Interviewer: The target is thymidine kinase from Vallitalea, with this sequence: MINVITGPINSGKTSKMIKSYERIQKGDGFVSIKNMERDKVHSYEIMQLSNRKKQLFILREDYLTKDWCESYKMGHYSFSTPVLEHIENTIRELIKSRVTPIYLDEIGRLELQNKCFHKILVELLNSECELYITVREDFLDDLINKYNLTGKINVIYV

The starting minibinder is: MTKKIEVTLTKEEFIERIKKSAFNPSGLKESDIEQIGKGNDEYVSMVMLNLDGVDYDIYEVEKDEDGNYIVTFYVEVEN

Backbone model:
């Protein structure tokens, strides 16, 4: 079963995913943690639910260091290739071990472009694992069409 | 090498260019357009700007005093 948590920007989709993990007490996955600097996003960390370990995944260009390994840039933001690969490999191990549900936060425009989580999302959709994803409401119909999800999802509006 | 390009569009022209991109959300609302015009990164990142059939990631949006959308993006100019 595919569970889609949806709503507007800042409606509490990530919090709803975390609460679902805490209520179910099974599975594993990744949530996105936004870090603000004054009135701008500084960075997004990715946190693994089972161990609460965070990695810096997306960084605003103003805060780049020489150790940063970029995969691509969108607007002011740079995405870490090593962290993306870690997320993908971790999820692949979860699939192999039949860990369920699997949680993946922040599906949107990049996945429509076959970027970011697109590849691992396709693998998850072809697996037998129960899936929880978050999607901004503006993109919900677009992702349903792209991944052929009509009649296959449970929508949780927040 | 990249070059920074700036275009000035009326609100109507901006909306038209946004609607042409297949990657932009079909559920885009008027309130979203207003937030994009304020330069809010979380809203600006929702959309790509389509110019002459090419989709560009938007770097920055500002409004001028006439309410036009000043849109900045980068293009690759290498070979």
């Amino acid at each position: 079963m595919i569970n889609v948590i949806t709503g507007p920007i800042n409606s509490g989709k990530t919090s709803k995913m975390i609460k679902s993990y805490e209520r179910i007490q099974k599975g594993d996955g990744f949530v996105s943690i936004k870090n603000m600097e004054r009135d701008k996003v500084h960075s997004y960390e990715i946190m693994q639910l089972s161990n609460r370990k965070k990695q810096l995944f997306i960084l605003r260009e103003d805060y780049l260091t020489k150790d940063w390994c970029e995969s691509y840039k969108m607007g002011h933001y740079s995405f870490s290739t090593p962290v993306l690969e870690h997320i993908e490999n971790t999820i692949r191990e979860l699939i192999k071990s039949r860990v369920t549900p699997i949680y993946l936060d922040e599906i949107g425009r990049l996945e429509l472009q076959n970027k970011c989580f697109h590849k691992i999302l396709v693998e998850l959709l072809n697996s037998e694992c129960e899936l929880y994803i978050t999607v901004r409401e503006d993109f919900l119909d677009d992702l349903i069409n792209k991944y052929n999800l009509t009649g296959k999802i449970n929508v949780i509006y927040v | 090498m990249t070059k920074k390009i700036e275009v000035t569009l009326t609100k109507e022209e901006f909306i038209e260019r946004i609607k042409k991109s297949a990657f932009n959300p079909s559920g885009l609302k008027e309130s979203d357009i207003e937030q994009i015009g304020k330069g809010n990164d979380e809203y600006v990142s929702m959309v790509m700007l389509n110019l002459d059939g090419v989709d560009y990631d938007i770097y920055e949006v500002e409004k001028d005093e006439d309410g036009n959308y000043i849109v900045t993006f980068y293009v690759e100019v290498e070979n």

All structures and binding effects here are computational predictions, with no experimental measurements behind them.

Round one swaps P25R and I58H into the binder. P25 rests against target D138 and F139, while I58 grazes G75. Is the variant predicted to bind more strongly or more weakly than the start?

Designer: Far more weakly, with no reliable pose. Arginine may suit the contact with target F139 less well than compact proline. The start remains our reference, the design to beat.

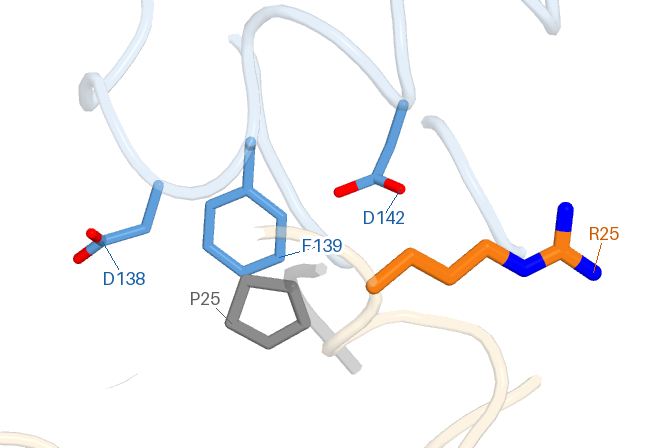
P25R near target D138, F139 and D142, overlaid on the earlier pose, with the old side chain gray, the new one orange and target residues blue. Throughout, dashed lines are the polar contacts of just the one model drawn; the text follows the consensus of the predictions, so the two can differ.

Interviewer: Next come D41Y, Y43L and M48Y. On the target, D41 pairs with R60 and hydrogen-bonds to Y77, Y43 touches I9, and M48 meets R109 and Q113. What happens to predicted affinity?

Designer: It plunges, and the placement becomes uncertain. Tyrosine cannot form the salt bridge to target R60, which is one possible cause.

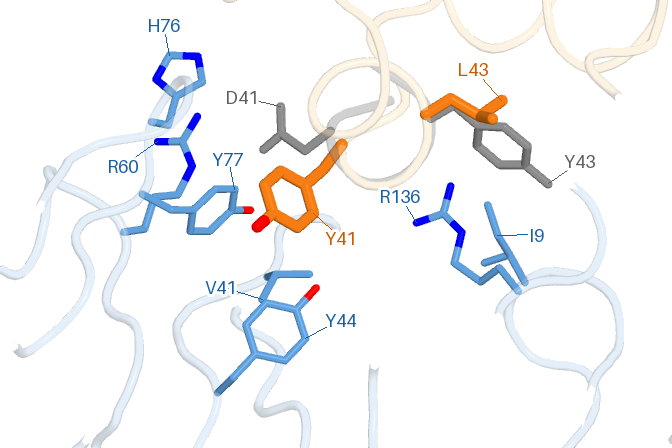
D41Y and Y43L overlaid on the earlier pose, near target I9, R60 and Y77.

Interviewer: Now D32S and D41E. D32 sits near the like-charged target D138, and D41 holds R60 and Y77. Is it correct that this variant is predicted to outperform the reference?

Designer: Correct, and it becomes the reference. Binder S32 hydrogen-bonds to target D138, while the longer E41 keeps R60 and Y77 and also reaches H76. Less repulsion and more reach could both contribute.

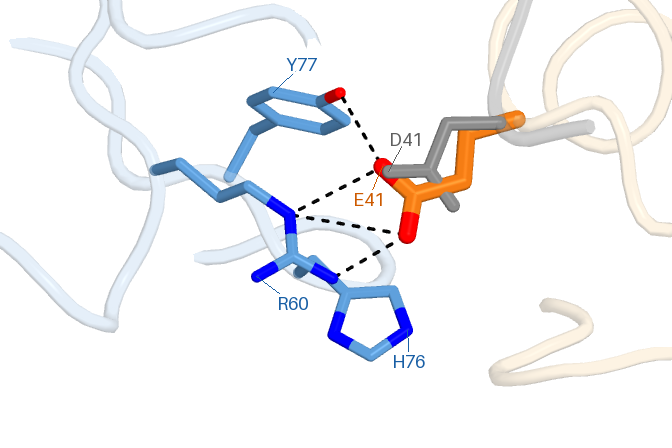
D41E with target R60, H76 and Y77.

Interviewer: Take K29R and M46R. K29 pairs with target E137 and bonds to D138 through the backbone; M46 lies against D138 and F139. Stronger or weaker in the model?

Designer: Much weaker, although binder R29 forms salt bridges with target E137 and D138, and R46 with E106. R46 also approaches target R136, so repulsion may outweigh those gains.

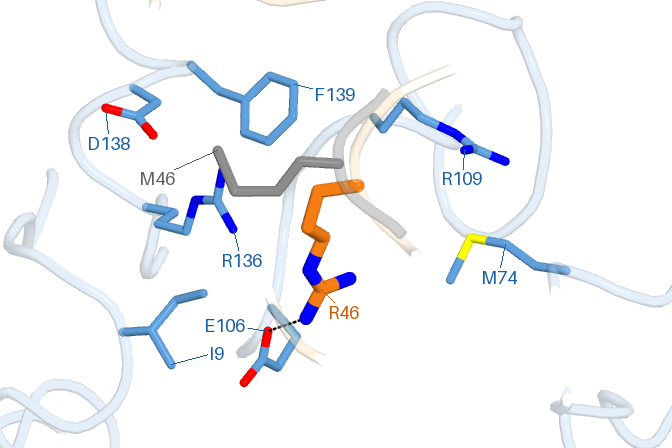
M46R among target E106, R136, D138 and F139.

Interviewer: Tell me what P25Y and S45A do to computed affinity. P25 touches target D138 and F139, and S45 has a backbone hydrogen bond with R109.

Designer: They lower it sharply, leaving no dependable pose. Alanine could keep a backbone bond, so I suspect the bulky tyrosine, though neither swap is isolated.

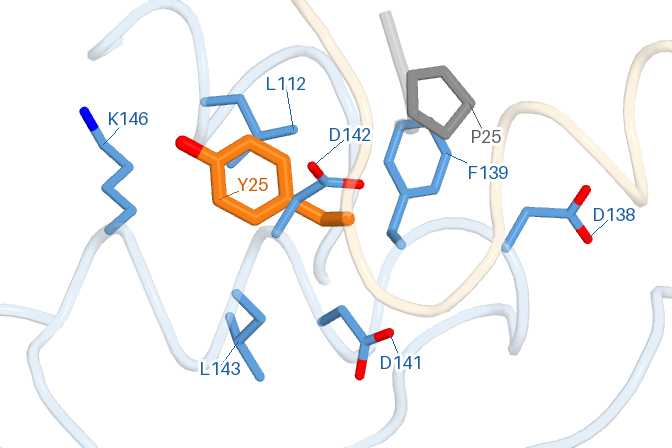
P25Y overlaid on the earlier pose, near target D138, F139 and D142.

Interviewer: Then K29Q and E42R. K29 pairs with target E137; E42 pairs with K34, touches I9 and V41, and has a backbone bond with R136. Is the variant expected to outperform the reference?

Designer: No, it falls far short and finds no convincing placement. Both salt bridges become impossible, and arginine probably fits poorly near target K34 and R136.

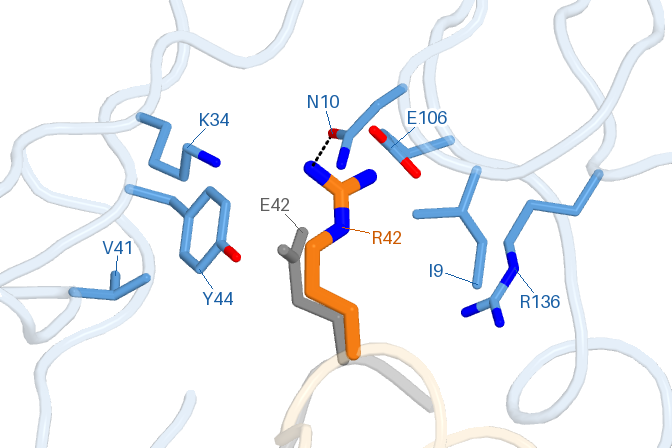
E42R with target I9, K34, V41 and R136.

Interviewer: Consider S26D, S45I and D57Y. S26 hydrogen-bonds to target D142, S45 has its backbone bond with R109, and D57 pairs with R109 beside M74 and G75. Stronger or weaker predicted binding?

Designer: Far weaker. Binder I45 gains contact with target M74 and Y77, and Y57 bonds to Q113 and K115. But the R109 salt bridge disappears and binder D26 puts an acid beside D142, which likely costs more.

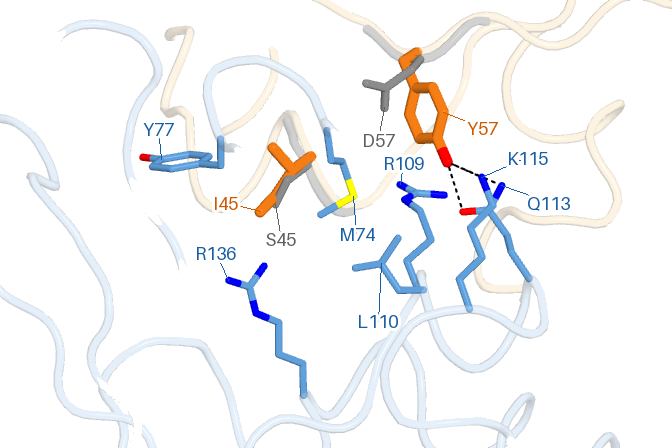
D57Y and S45I with target M74, Y77, R109, Q113 and K115.

Interviewer: What do L28M, E41K and Y59L do to modelled affinity? L28 brushes target D138, E41 holds R60, H76 and Y77, and Y59 hydrogen-bonds to E61 and H76.

Designer: They cut it steeply, and no trustworthy pose emerges. Lysine would repel target R60 and leucine lacks tyrosine's hydroxyl; either could be responsible.

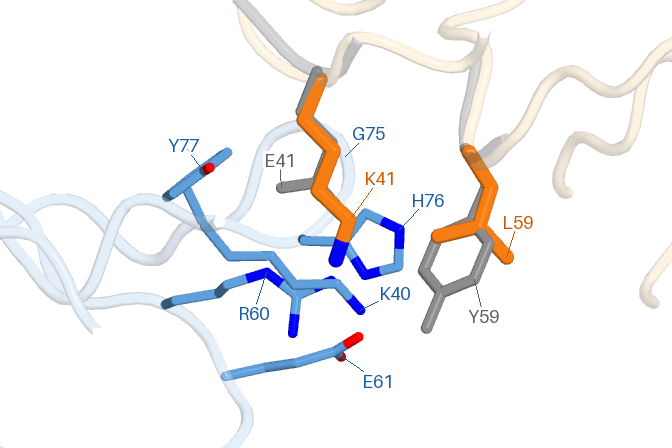
Y59L and E41K overlaid on the earlier pose, near target R60, E61, H76 and Y77.

Interviewer: K29E with E42R reverses the charges facing target E137 and K34, respectively. Is it correct that this beats the reference in the prediction?

Designer: Incorrect; it does far worse and sits differently. Binder E29 ends up near the like-charged target E37, and R42 only skims M36 and D39. The original site seems to favor the original charges.

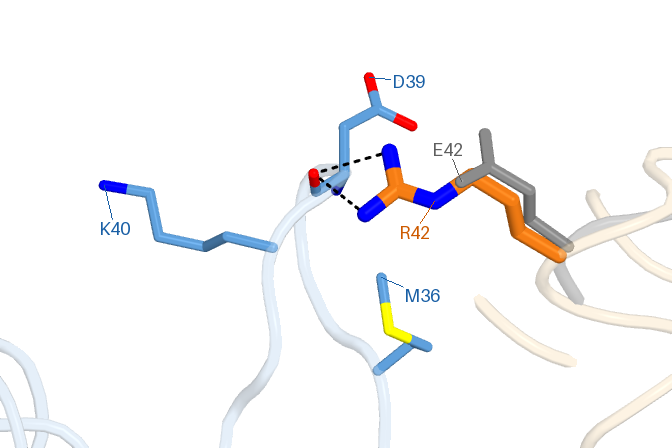
E42R near target M36, D39 and K40, with the old binder overlaid on the new pose.

Interviewer: Now E42R comes with M48I. E42 pairs with target K34, and M48 leans on R109 and Q113. Is the predicted binding stronger or weaker?

Designer: Weaker. Binder I48 keeps both contacts, but R42 loses target K34 and V41 and brings its positive charge near R136. That points to the charge reversal, though binder S32 also loses its hydrogen bond.

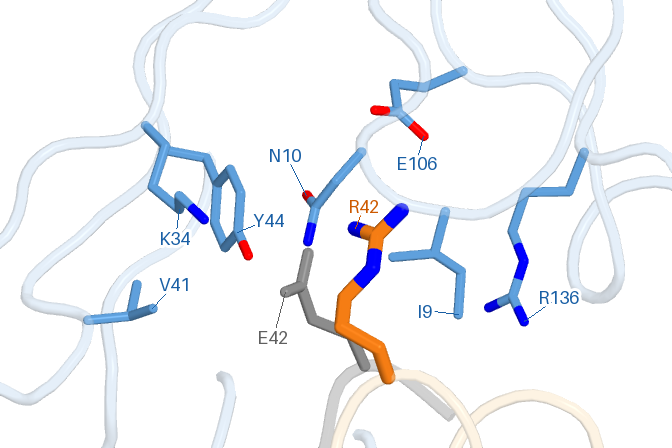
E42R beside target I9, K34 and R136.

Interviewer: Tell me how P25Y and Y43K affect expected affinity. P25 sits on target D138 and F139, and Y43 on I9.

Designer: They reduce it greatly, with no settled pose. Tyrosine may crowd proline's spot, and charged lysine is probably a poor partner for the nonpolar target I9.

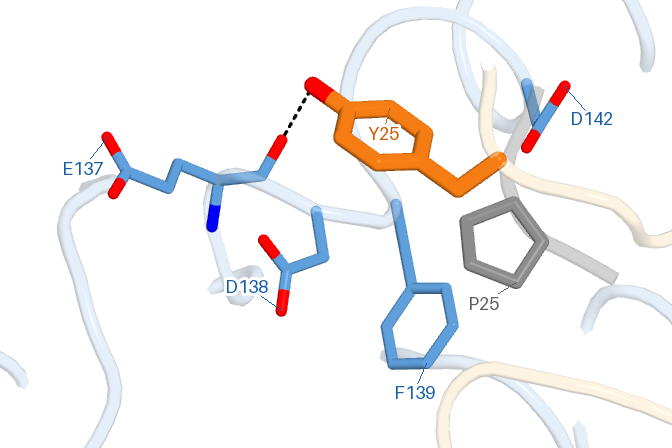
P25Y with target E137, D138, F139 and D142.

Interviewer: Next are I5V, N24A and S45Q. I5 has no lasting target contact, N24 lightly touches target R109 and D142, and S45 has its backbone bond with R109. Is the variant predicted to outperform the reference?

Designer: Yes, and all three swaps carry forward. Binder Q45 keeps that bond and reaches target M74 and Y77, while V5 and A24 touch little or nothing. Binder M46 adds target I9 and R136, and Y74 takes over the E61 bond from Y59, though K29 loses its salt bridge. Glutamine's reach may help, but isoleucine made the same contacts in a losing combination, so the credit is uncertain.

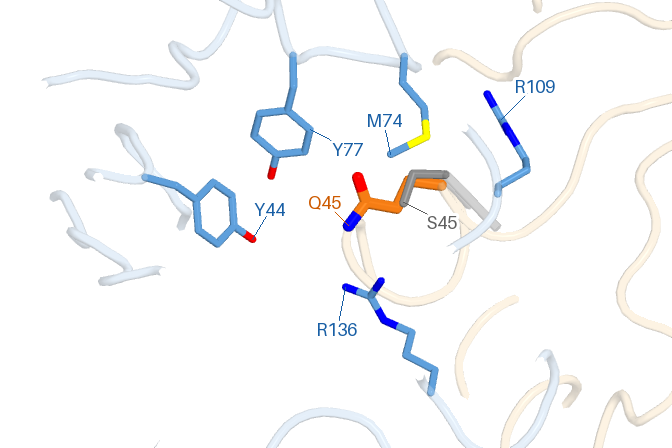
S45Q with target M74, Y77 and R109.

Interviewer: How about K29H and Y59T? K29 touches target E137 and has a backbone bond with D138; Y59 lies against H76, also with a backbone bond. Stronger or weaker in the model?

Designer: Much weaker, yet both new residues keep those contacts. Elsewhere, binder E41 loses target H76, M46 loses I9 and Y74 loses E61. The contacts don't clearly explain so large a drop.

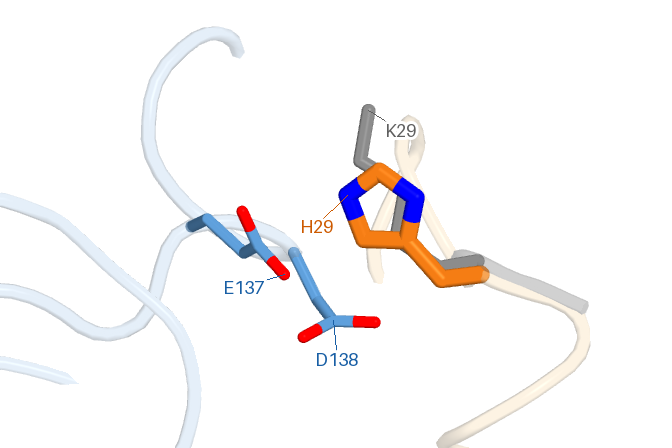
K29H with target E137 and D138.

Interviewer: What do P25I and M48D do to computed affinity? P25 meets target D138 and F139, and M48 rests on R109.

Designer: They lower it. Binder I25 keeps its contacts, and D48 pairs with target R109 and bonds to Q113. However, binder G27 loses its backbone bond with target D138, and the M46 and Y74 contacts with target I9 and E61 go too. Proline's rigidity may help shape that loop.

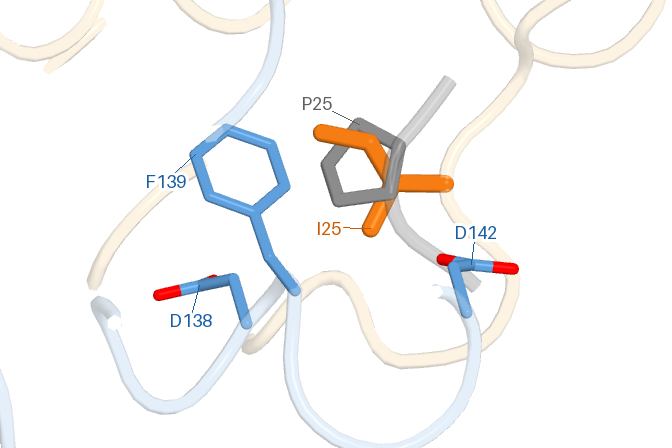
P25I with target D138, F139 and D142.

Interviewer: Take L28R, K29A and E42V. L28 grazes target D138, K29 touches E137, and E42 pairs with K34 and bonds to Y44. Is it correct that predicted binding beats the reference?

Designer: Incorrect; it is far worse, without a credible pose. Valine can serve neither target K34 nor Y44, suggesting that the acid itself matters, though the other swaps may share the blame.

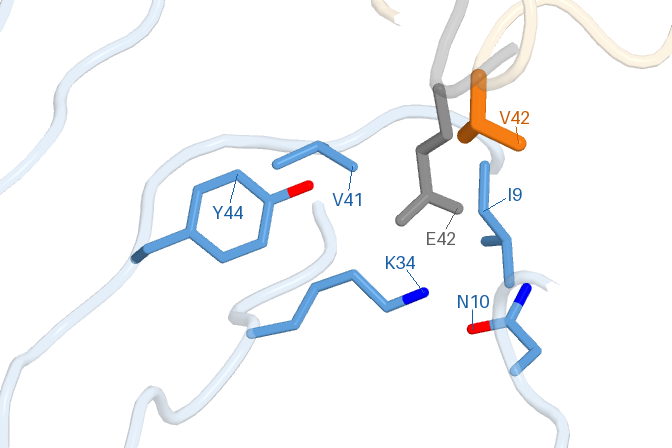
E42V overlaid on the earlier pose, near target I9, K34 and Y44.

Interviewer: Now F23W and G37L. F23 lies against target L112 and Q113, while G37 makes no consistent target contact. Is the variant expected to be stronger or weaker?

Designer: Stronger, so both swaps stay. Binder W23 covers the same residues with a larger ring, and L37 remains off the interface, perhaps steadying its helix. Binder Y59 regains target E61 and G75, while M46 loses I9 and Y74 loses its E61 bond. Either swap could explain the gain.

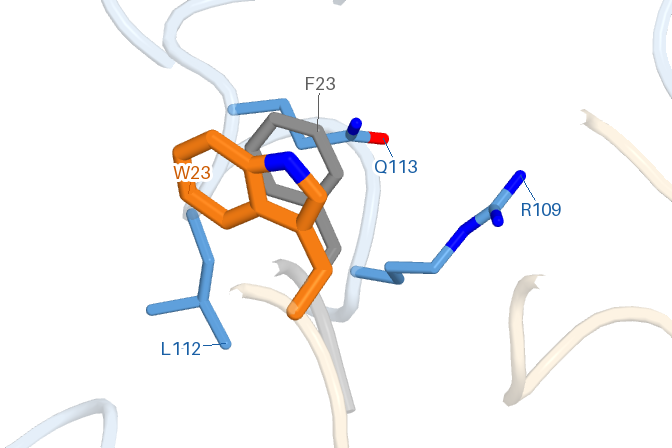
F23W with target R109, L112 and Q113.

Interviewer: Which design is best overall?

Designer: That last one, carrying I5V, F23W, N24A, D32S, G37L, D41E and S45Q. It is predicted to bind far better than the start, with a confidently modelled interface. Its sequence is: MTKKVEVTLTKEEFIERIKKSAWAPSGLKESSIEQILKGNEEYVQMVMLNLDGVDYDIYEVEKDEDGNYIVTFYVEVEN

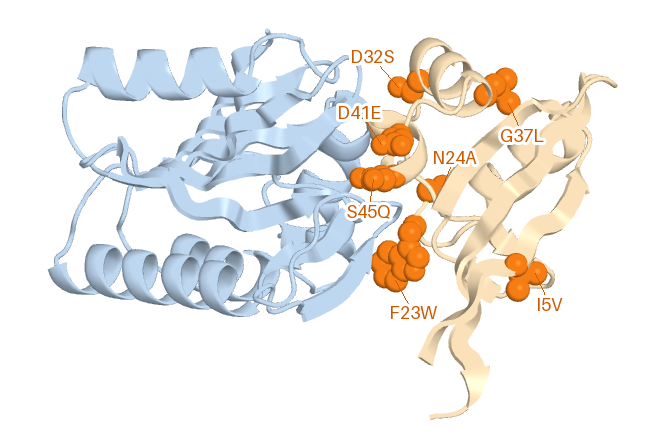
The final complex, with the target pale blue, the binder pale orange and side chains differing from the start as orange spheres.

Interviewer: So what does this target want from a binder?

Designer: The predictions favor acids at binder positions 41, 42 and 57, facing target R60, K34 and R109. Near the acidic target D138 and D142, they favor neutral serines at binder 26 and 32, with P25, G27 and K29 preserved along the loop.

For packing, they favor a large aromatic at binder 23 against target L112, tyrosines at 43 and 59 against I9 and H76, glutamine at 45 against M74 and Y77, and methionines at 46 and 48 against F139 and R109.

They disfavor positive charge at binder 41, 42 or 46, an acid at 26, and replacing P25 or K29. Extra salt bridges alone do not ensure better predicted binding. Since every round combines swaps, each preference for a single position remains an inference.